Designing a minibinder against a Chloroflexota cyclic nucleotide-binding domain-containing protein

Target sequence: MGKLKVLRKCDIFRALDDKQLREAERMCDYEEFQAGTIICKQGNKEEKLYIIEHGTVGIILEAGPLAQRQVQAVTNNEVFGWSAMLDPYVCTATVKALENTKVLAFNGQELSGLCITRPEIGCRISRGVARVVASRLRQAYAQLLGVTALI

Starting binder and first lead: SKDIIKFIIRELKVLVKILKNYPSNEGELEELYEIAADILEFLGKNSDPEFIEELKKILEELEDLIEKAQ

Folding the sequences together gives this model.
Amino acid sequence: MGKLKVLRKCDIFRALDDKQLREAERMCDYEEFQAGTIICKQGNKEEKLYIIEHGTVGIILEAGPLAQRQVQAVTNNEVFGWSAMLDPYVCTATVKALENTKVLAFNGQELSGLCITRPEIGCRISRGVARVVASRLRQAYAQLLGVTALI
Amino acid sequence: SKDIIKFIIRELKVLVKILKNYPSNEGELEELYEIAADILEFLGKNSDPEFIEELKKILEELEDLIEKAQ
């Protein structure tokens, strides 16, 4: 069934062995969002880390009600919401479902707790999160260079 | 634009917090340092002081992490 398939493909969980993946599988539940749903609003508390099974969410920066910018899109087998594992547990950007989206949801503090009690899992997850964040930073930096290179 | 820079700074802050709590190797830390340093140099050329202080703080934290990884 679908949970393990998604977890094996996700960058933060695919380095786990089968035992470790089944531990992660027991911690997550399916959730669904209709197109247009604001999953987390910038500045609000972020409680869950999500992995998309099917769908697309937009990562949106808000400078004010009329100043919104979508900077990234997140789709199948990709993760968002990793700030749920980290103090102060705050959404760094608004996350909006761009279409009907089905996700695996982890309580961020429970996932953090697993990483603390099982350091070998924590090491593998943290390296996976670092890879994802670094990739998204590179994408955002490339966008910045592209905008400024038109002099 | 300002929005992309704000996003990058926010994600860098998140990443530093992750790496403080979940160890990483020196090579990965140095790569992140280079990205942050490149952005700071870019901002210096564009005179946007509000982000410069945040990036300097991030660079200091990354330097500390790199030193500990050695």

Every structure and every statement about binding here comes from computation rather than experiment.

I4S+L12F+K17L+P23F: predicted binding deteriorates sharply versus the starting binder. Originally, binder I4 rests against target R69, A140 and L144, binder L12 meets target L137, and binder K17 hydrogen-bonds to the backbone of target D87. The mutant cannot be placed reliably. Serine plausibly gives up nonpolar packing, but no single substitution can be blamed.

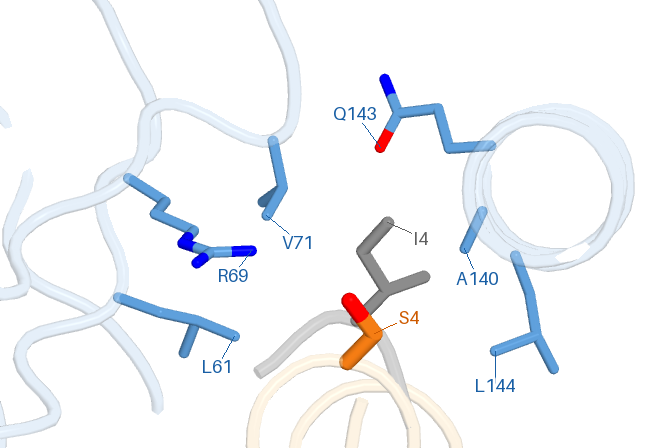
I4S near target R69, A140 and L144, with the old side chain gray, the new one orange and target residues blue. The close-ups each come from a single predicted structure, whose polar contacts are dashed; some don't hold up in repeat predictions, and the text doesn't count them.

The next change is K2R+I18L+D38K, and it is predicted to be neutral for binding. Binder position 2 stays out of contact, and position 38 lies against target Y141 with either charge. Leucine at 18 keeps target L86 and V129 but loses S126. The current lead stays.

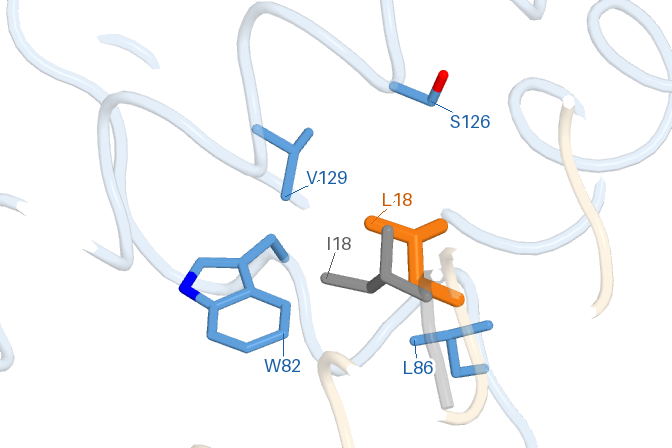
I18L beside target L86, S126 and V129.

D3E+F7M+L15Y+F42W versus the current lead: the predicted advantage goes to the lead. Binder F7 sits among target I59, L61, A93 and A140, whereas methionine reaches only L61 and V71. Binder Y15 trades target V133 for A134. These losses may outweigh the new contacts of binder E3 with target A63 and of binder W42 with target Y141 and L145.

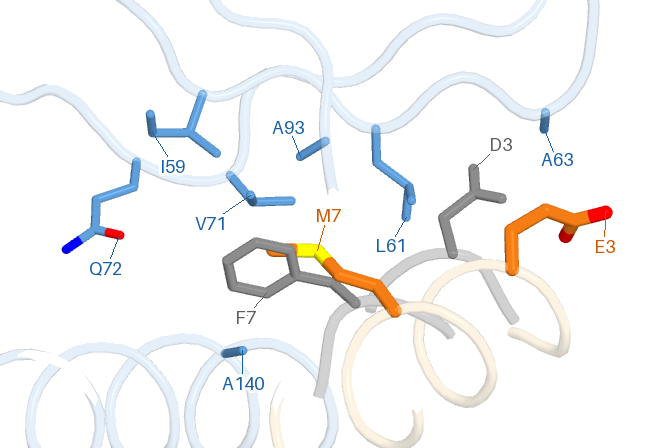
F7M and D3E near target I59, L61, A63 and V71.

With F7M+Y22W+E31Q+L32N, predicted binding deteriorates. Methionine again loses much of the ring's packing, and binder W22 exchanges target G122 for L86. Binder Q31 gives up a salt bridge to target R138, while N32 only grazes target A134. F7M has now appeared in two weaker mutants, which is suggestive but does not isolate it.

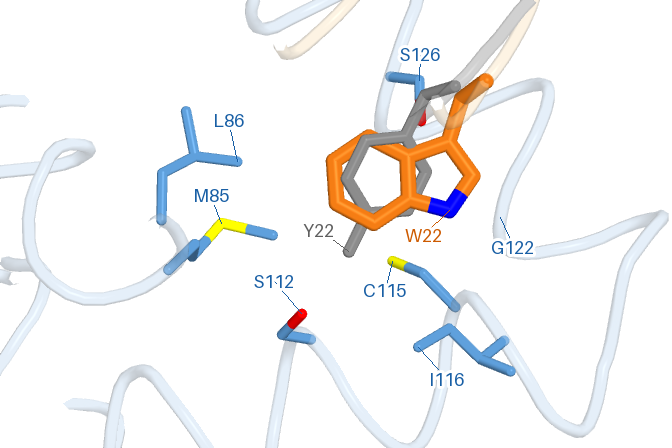
Y22W near target L86, C115, G122 and S126.

For L15E+I18E+Y22Q+L32I, the computed verdict is strongly destabilizing for binding, with no dependable pose. Binder L15, I18 and Y22 normally cover a largely nonpolar surface that includes target L86, C115, V129, A130 and V133. Burying two carboxylates there would probably strip them of water with little in return.

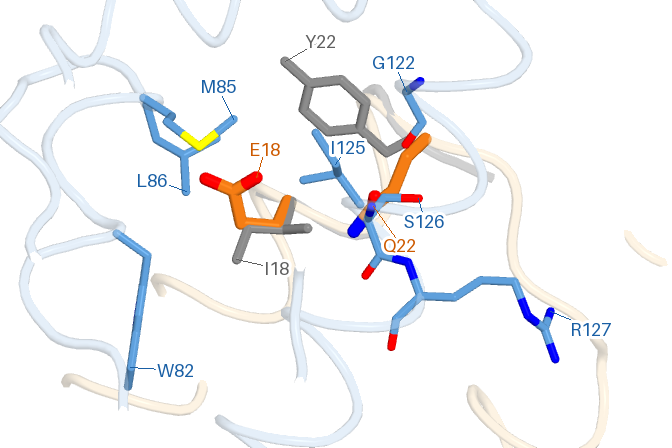
Y22Q and I18E, laid onto the lead's pose, near target L86, G122 and S126.

K17Y versus the current lead is a predicted tie. Tyrosine replaces the hydrogen bond to target D87 with packing against L86, and binder I18 loses touch with target V129. Gains and losses appear to cancel.

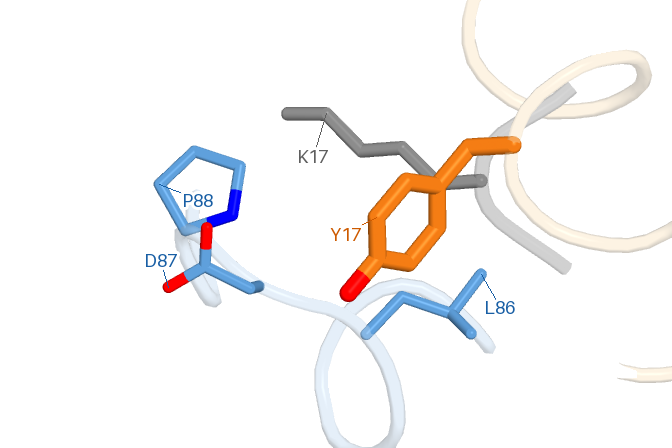
K17Y beside target L86, D87 and P88.

With N21I, predicted binding holds steady. The asparagine has no lasting contact, and isoleucine merely brushes target L86. Added hydrophobicity seems to buy little at the rim of the interface.

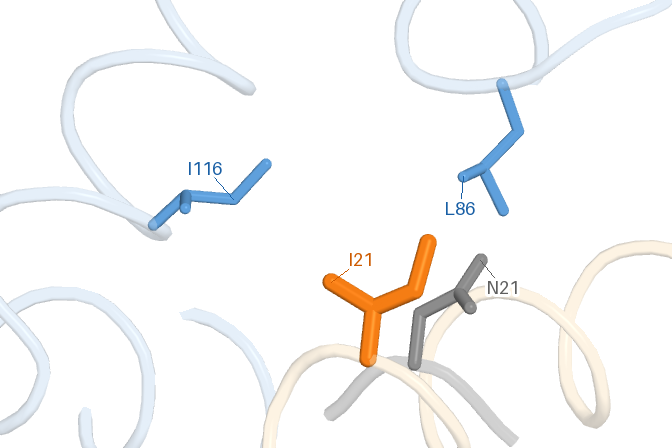
N21I near target L86 and I116.

The change I5V+K17E+I18A is computed to destabilize binding. Binder V5 still meets target L144, but E17 loses the bond to target D87 and may be repelled by that acidic residue. Alanine at 18 retains target L86 but falls short of S126 and V129. Either loss could matter.

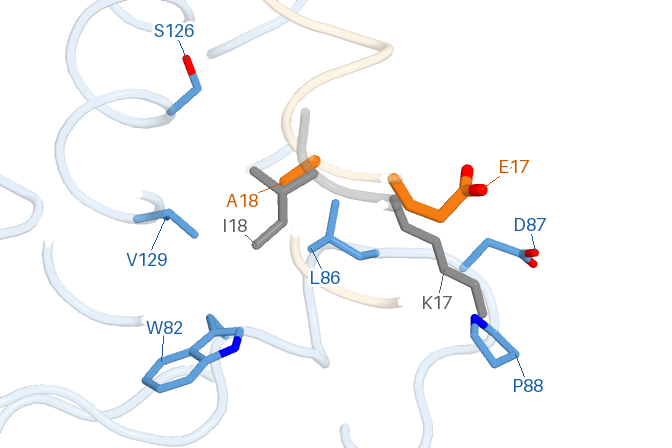
I18A and K17E near target L86, D87, S126 and V129.

K17L against the current lead comes out as a modelled tie. Like tyrosine, leucine swaps the bond to target D87 for contact with L86. That hydrogen bond therefore looks replaceable, at least when packing takes its place.

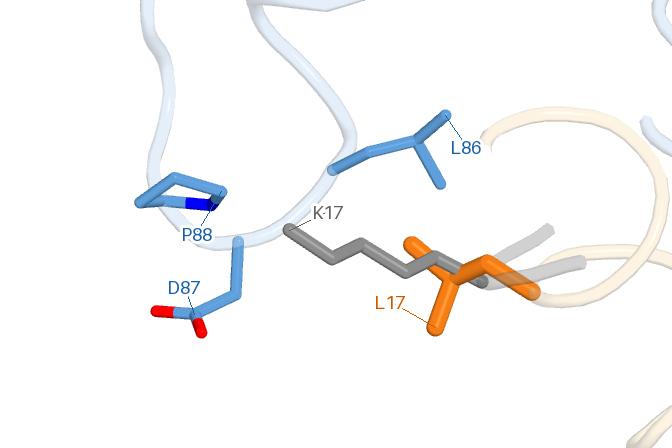
K17L beside target L86, D87 and P88.

Y22W+E31L+I39R+F42Y: predicted binding deteriorates greatly, and no reliable complex emerges. E31L removes the charge that pairs with target R138. I39R introduces a charge against target Y141, and F42Y adds a hydroxyl near target L144 and T148. Disturbing the binder's second helix at these sites is a plausible cause, though Y22W may contribute.

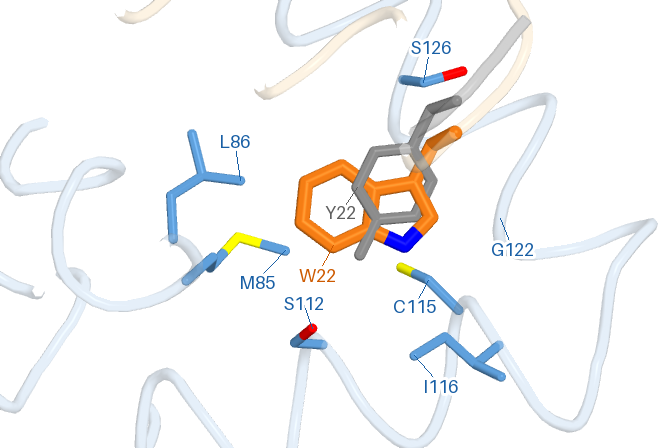
Y22W with target L86, C115, G122 and S126.

I4L versus the current lead: the predicted advantage goes to the mutant. Leucine keeps target R69, A140 and L144 and also reaches Q143. Elsewhere, binder V14 gains target V133, while binder I35 and F42 lose target R138 and L144, respectively. Moving the branch point outward may improve the fit, and leucine generally suits a helix better. I4L is carried forward as the current lead.

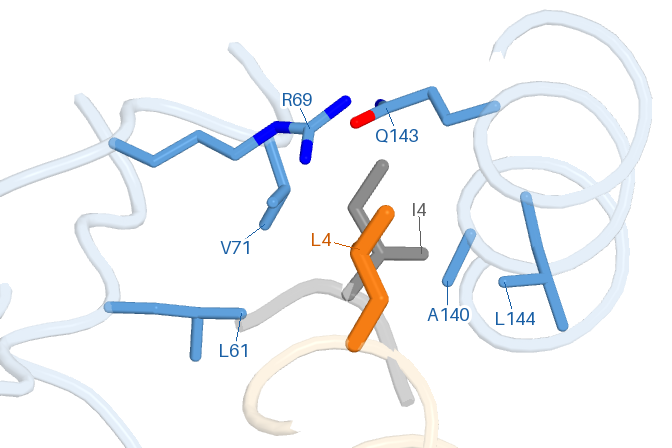
I4L among target R69, A140, Q143 and L144.

With I18L added, predicted binding deteriorates versus this new lead. Isoleucine touches target L86, S126, V129 and A130, but leucine holds only L86 and V129, so shape appears to matter even at equal size. The earlier tie involving I18L had a different background and accompanying substitutions. The binder keeps I18.

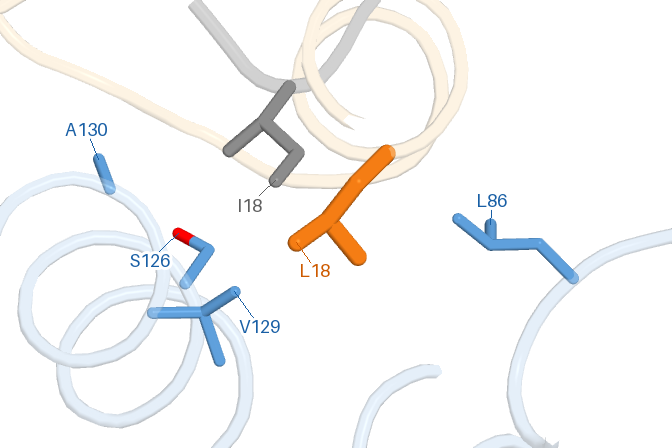
I18L among target L86, S126, V129 and A130.

For D3W+E11M+I35L, the computed verdict is stabilizing for binding. Binder D3 hardly reaches target L61, whereas tryptophan spreads over the strand residues L61, E62, A63, A67, Q68 and R69. Methionine at 11 surrenders a hydrogen bond to target T92 but adds W82 to its contacts with V133 and L137, a setting that should suit a nonpolar chain. Leucine at 35 adds target R138 to L137 and Y141. Binder R10 also gains a hydrogen bond to target Q42, and binder E28 a salt bridge to target R127. The tryptophan makes the most visible difference, but credit cannot be divided. All three substitutions enter the current lead.

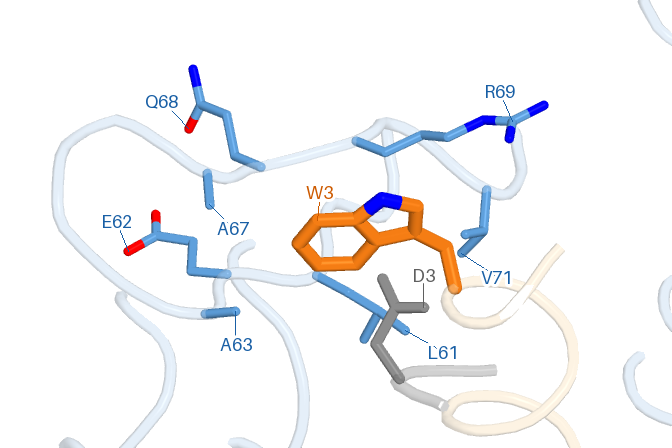
D3W against target L61, E62, A63, A67, Q68 and R69.

I8N+V14F+L35Q versus the current lead: a large predicted advantage to the lead. Binder I8 lies against target A140, Y141 and L144. Asparagine bonds to the backbone of the first two and touches L137, but loses the packing on Y141 and L144. Binder Q35 only skims the same target helix. Although binder F14 gains target W82, S83 and L86, extra contacts evidently guarantee nothing. Polar groups on a nonpolar face, or crowding by the ring, may explain the result.

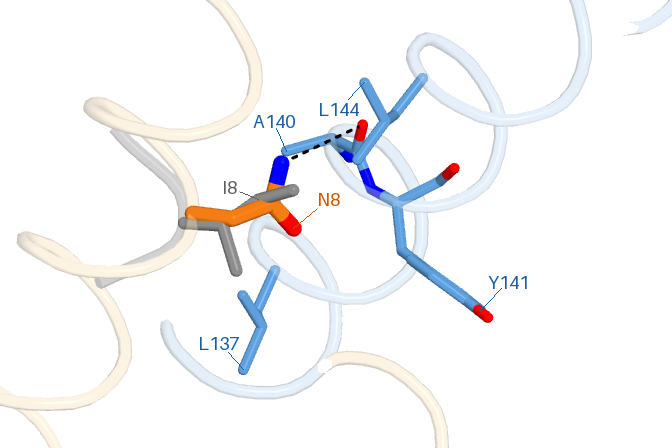
I8N beside target L137, A140, Y141 and L144.

With I5L+F7V+L12E, predicted binding falls steeply, and the binder has no trustworthy placement. Valine is probably too small to replace binder F7 among target I59, L61, V71, Q72 and A140. Glutamate at 12 would also press a charge against target L137.

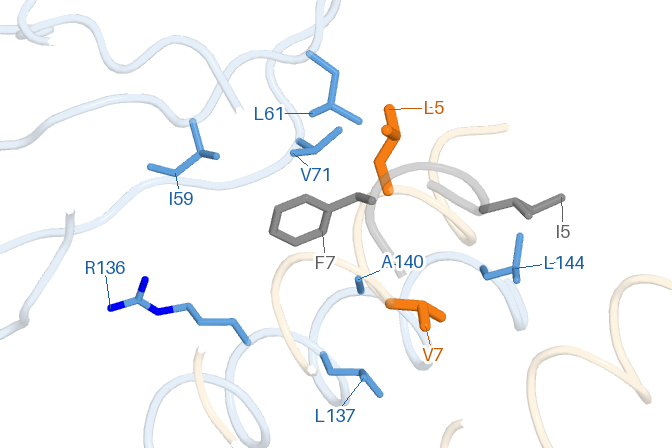
F7V and I5L, laid onto the lead's pose, near target L61, V71, A140 and L144.

The change S1R+I8H+S24N is predicted to be strongly destabilizing for binding, again without a settled pose. Both binder serines are peripheral, grazing target L144 and R127. Suspicion therefore falls on the rigid, polar histidine at 8, consistent with the asparagine mutant, although neither is tested alone.

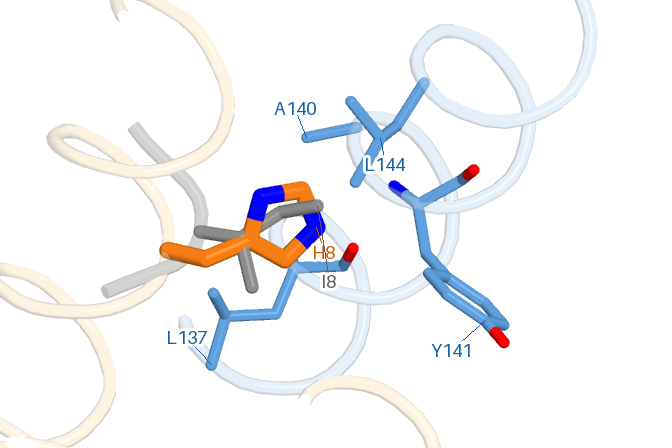
I8H beside target L137, A140, Y141 and L144.

K6Y+I8M+L12F+V14I versus the current lead: the predicted advantage goes to the mutant. Flexible, nonpolar methionine at 8 keeps target A140 and Y141 and trades L144 for L137. Binder I14 adds target W82 to V133, while binder Y6 scarcely meets target L61. Binder F12 stays on target L137, so L12F, also present in the first mutant, can be tolerated. Closer packing along the binder's first helix may explain the gain, and all four substitutions are kept.

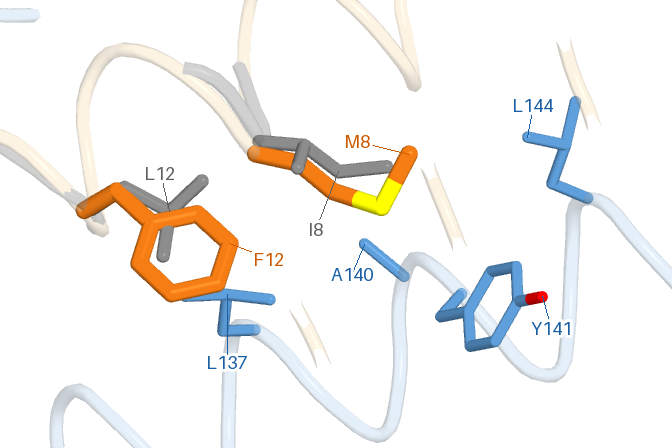
I8M and L12F near target L137, A140, Y141 and L144.

The best design overall carries D3W+I4L+K6Y+I8M+E11M+L12F+V14I+I35L. It is predicted to bind far better than the start, with a confidently modelled interface.

Final sequence: SKWLIYFMIRMFKILVKILKNYPSNEGELEELYELAADILEFLGKNSDPEFIEELKKILEELEDLIEKAQ

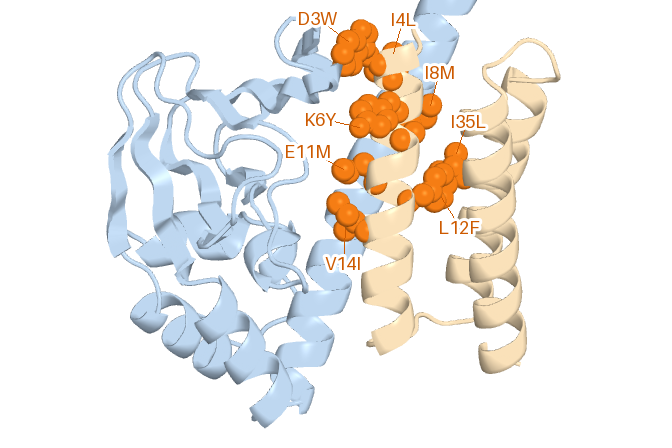
The final complex, with the target pale blue, the binder pale orange and side chains that differ from the start as orange spheres.

The predictions favor a continuous nonpolar face laid along the target helix from S126 to T148. On the binder's first helix, that means leucine at 4 and 15, methionine at 8 and 11, a hydrophobic residue at 12, and isoleucine at 14 and 18. Large aromatics at binder positions 3 and 7 cover the target's strands around L61. On the second helix, binder L35, I39 and F42 cover the target from L137 to T148. Of these preferences, only L4 and I18 rest on single substitutions.

Hydrogen bonds from binder R10 and K17 reach the target's loops, although positions 17 and 21 accept hydrophobic replacements with no predicted gain. The predictions disfavor mutants that shrink binder positions 7 or 18, or that put polar or charged side chains at 4, 8, 12, 15, 18, 35 or 39, with the caution that these substitutions all come in combinations.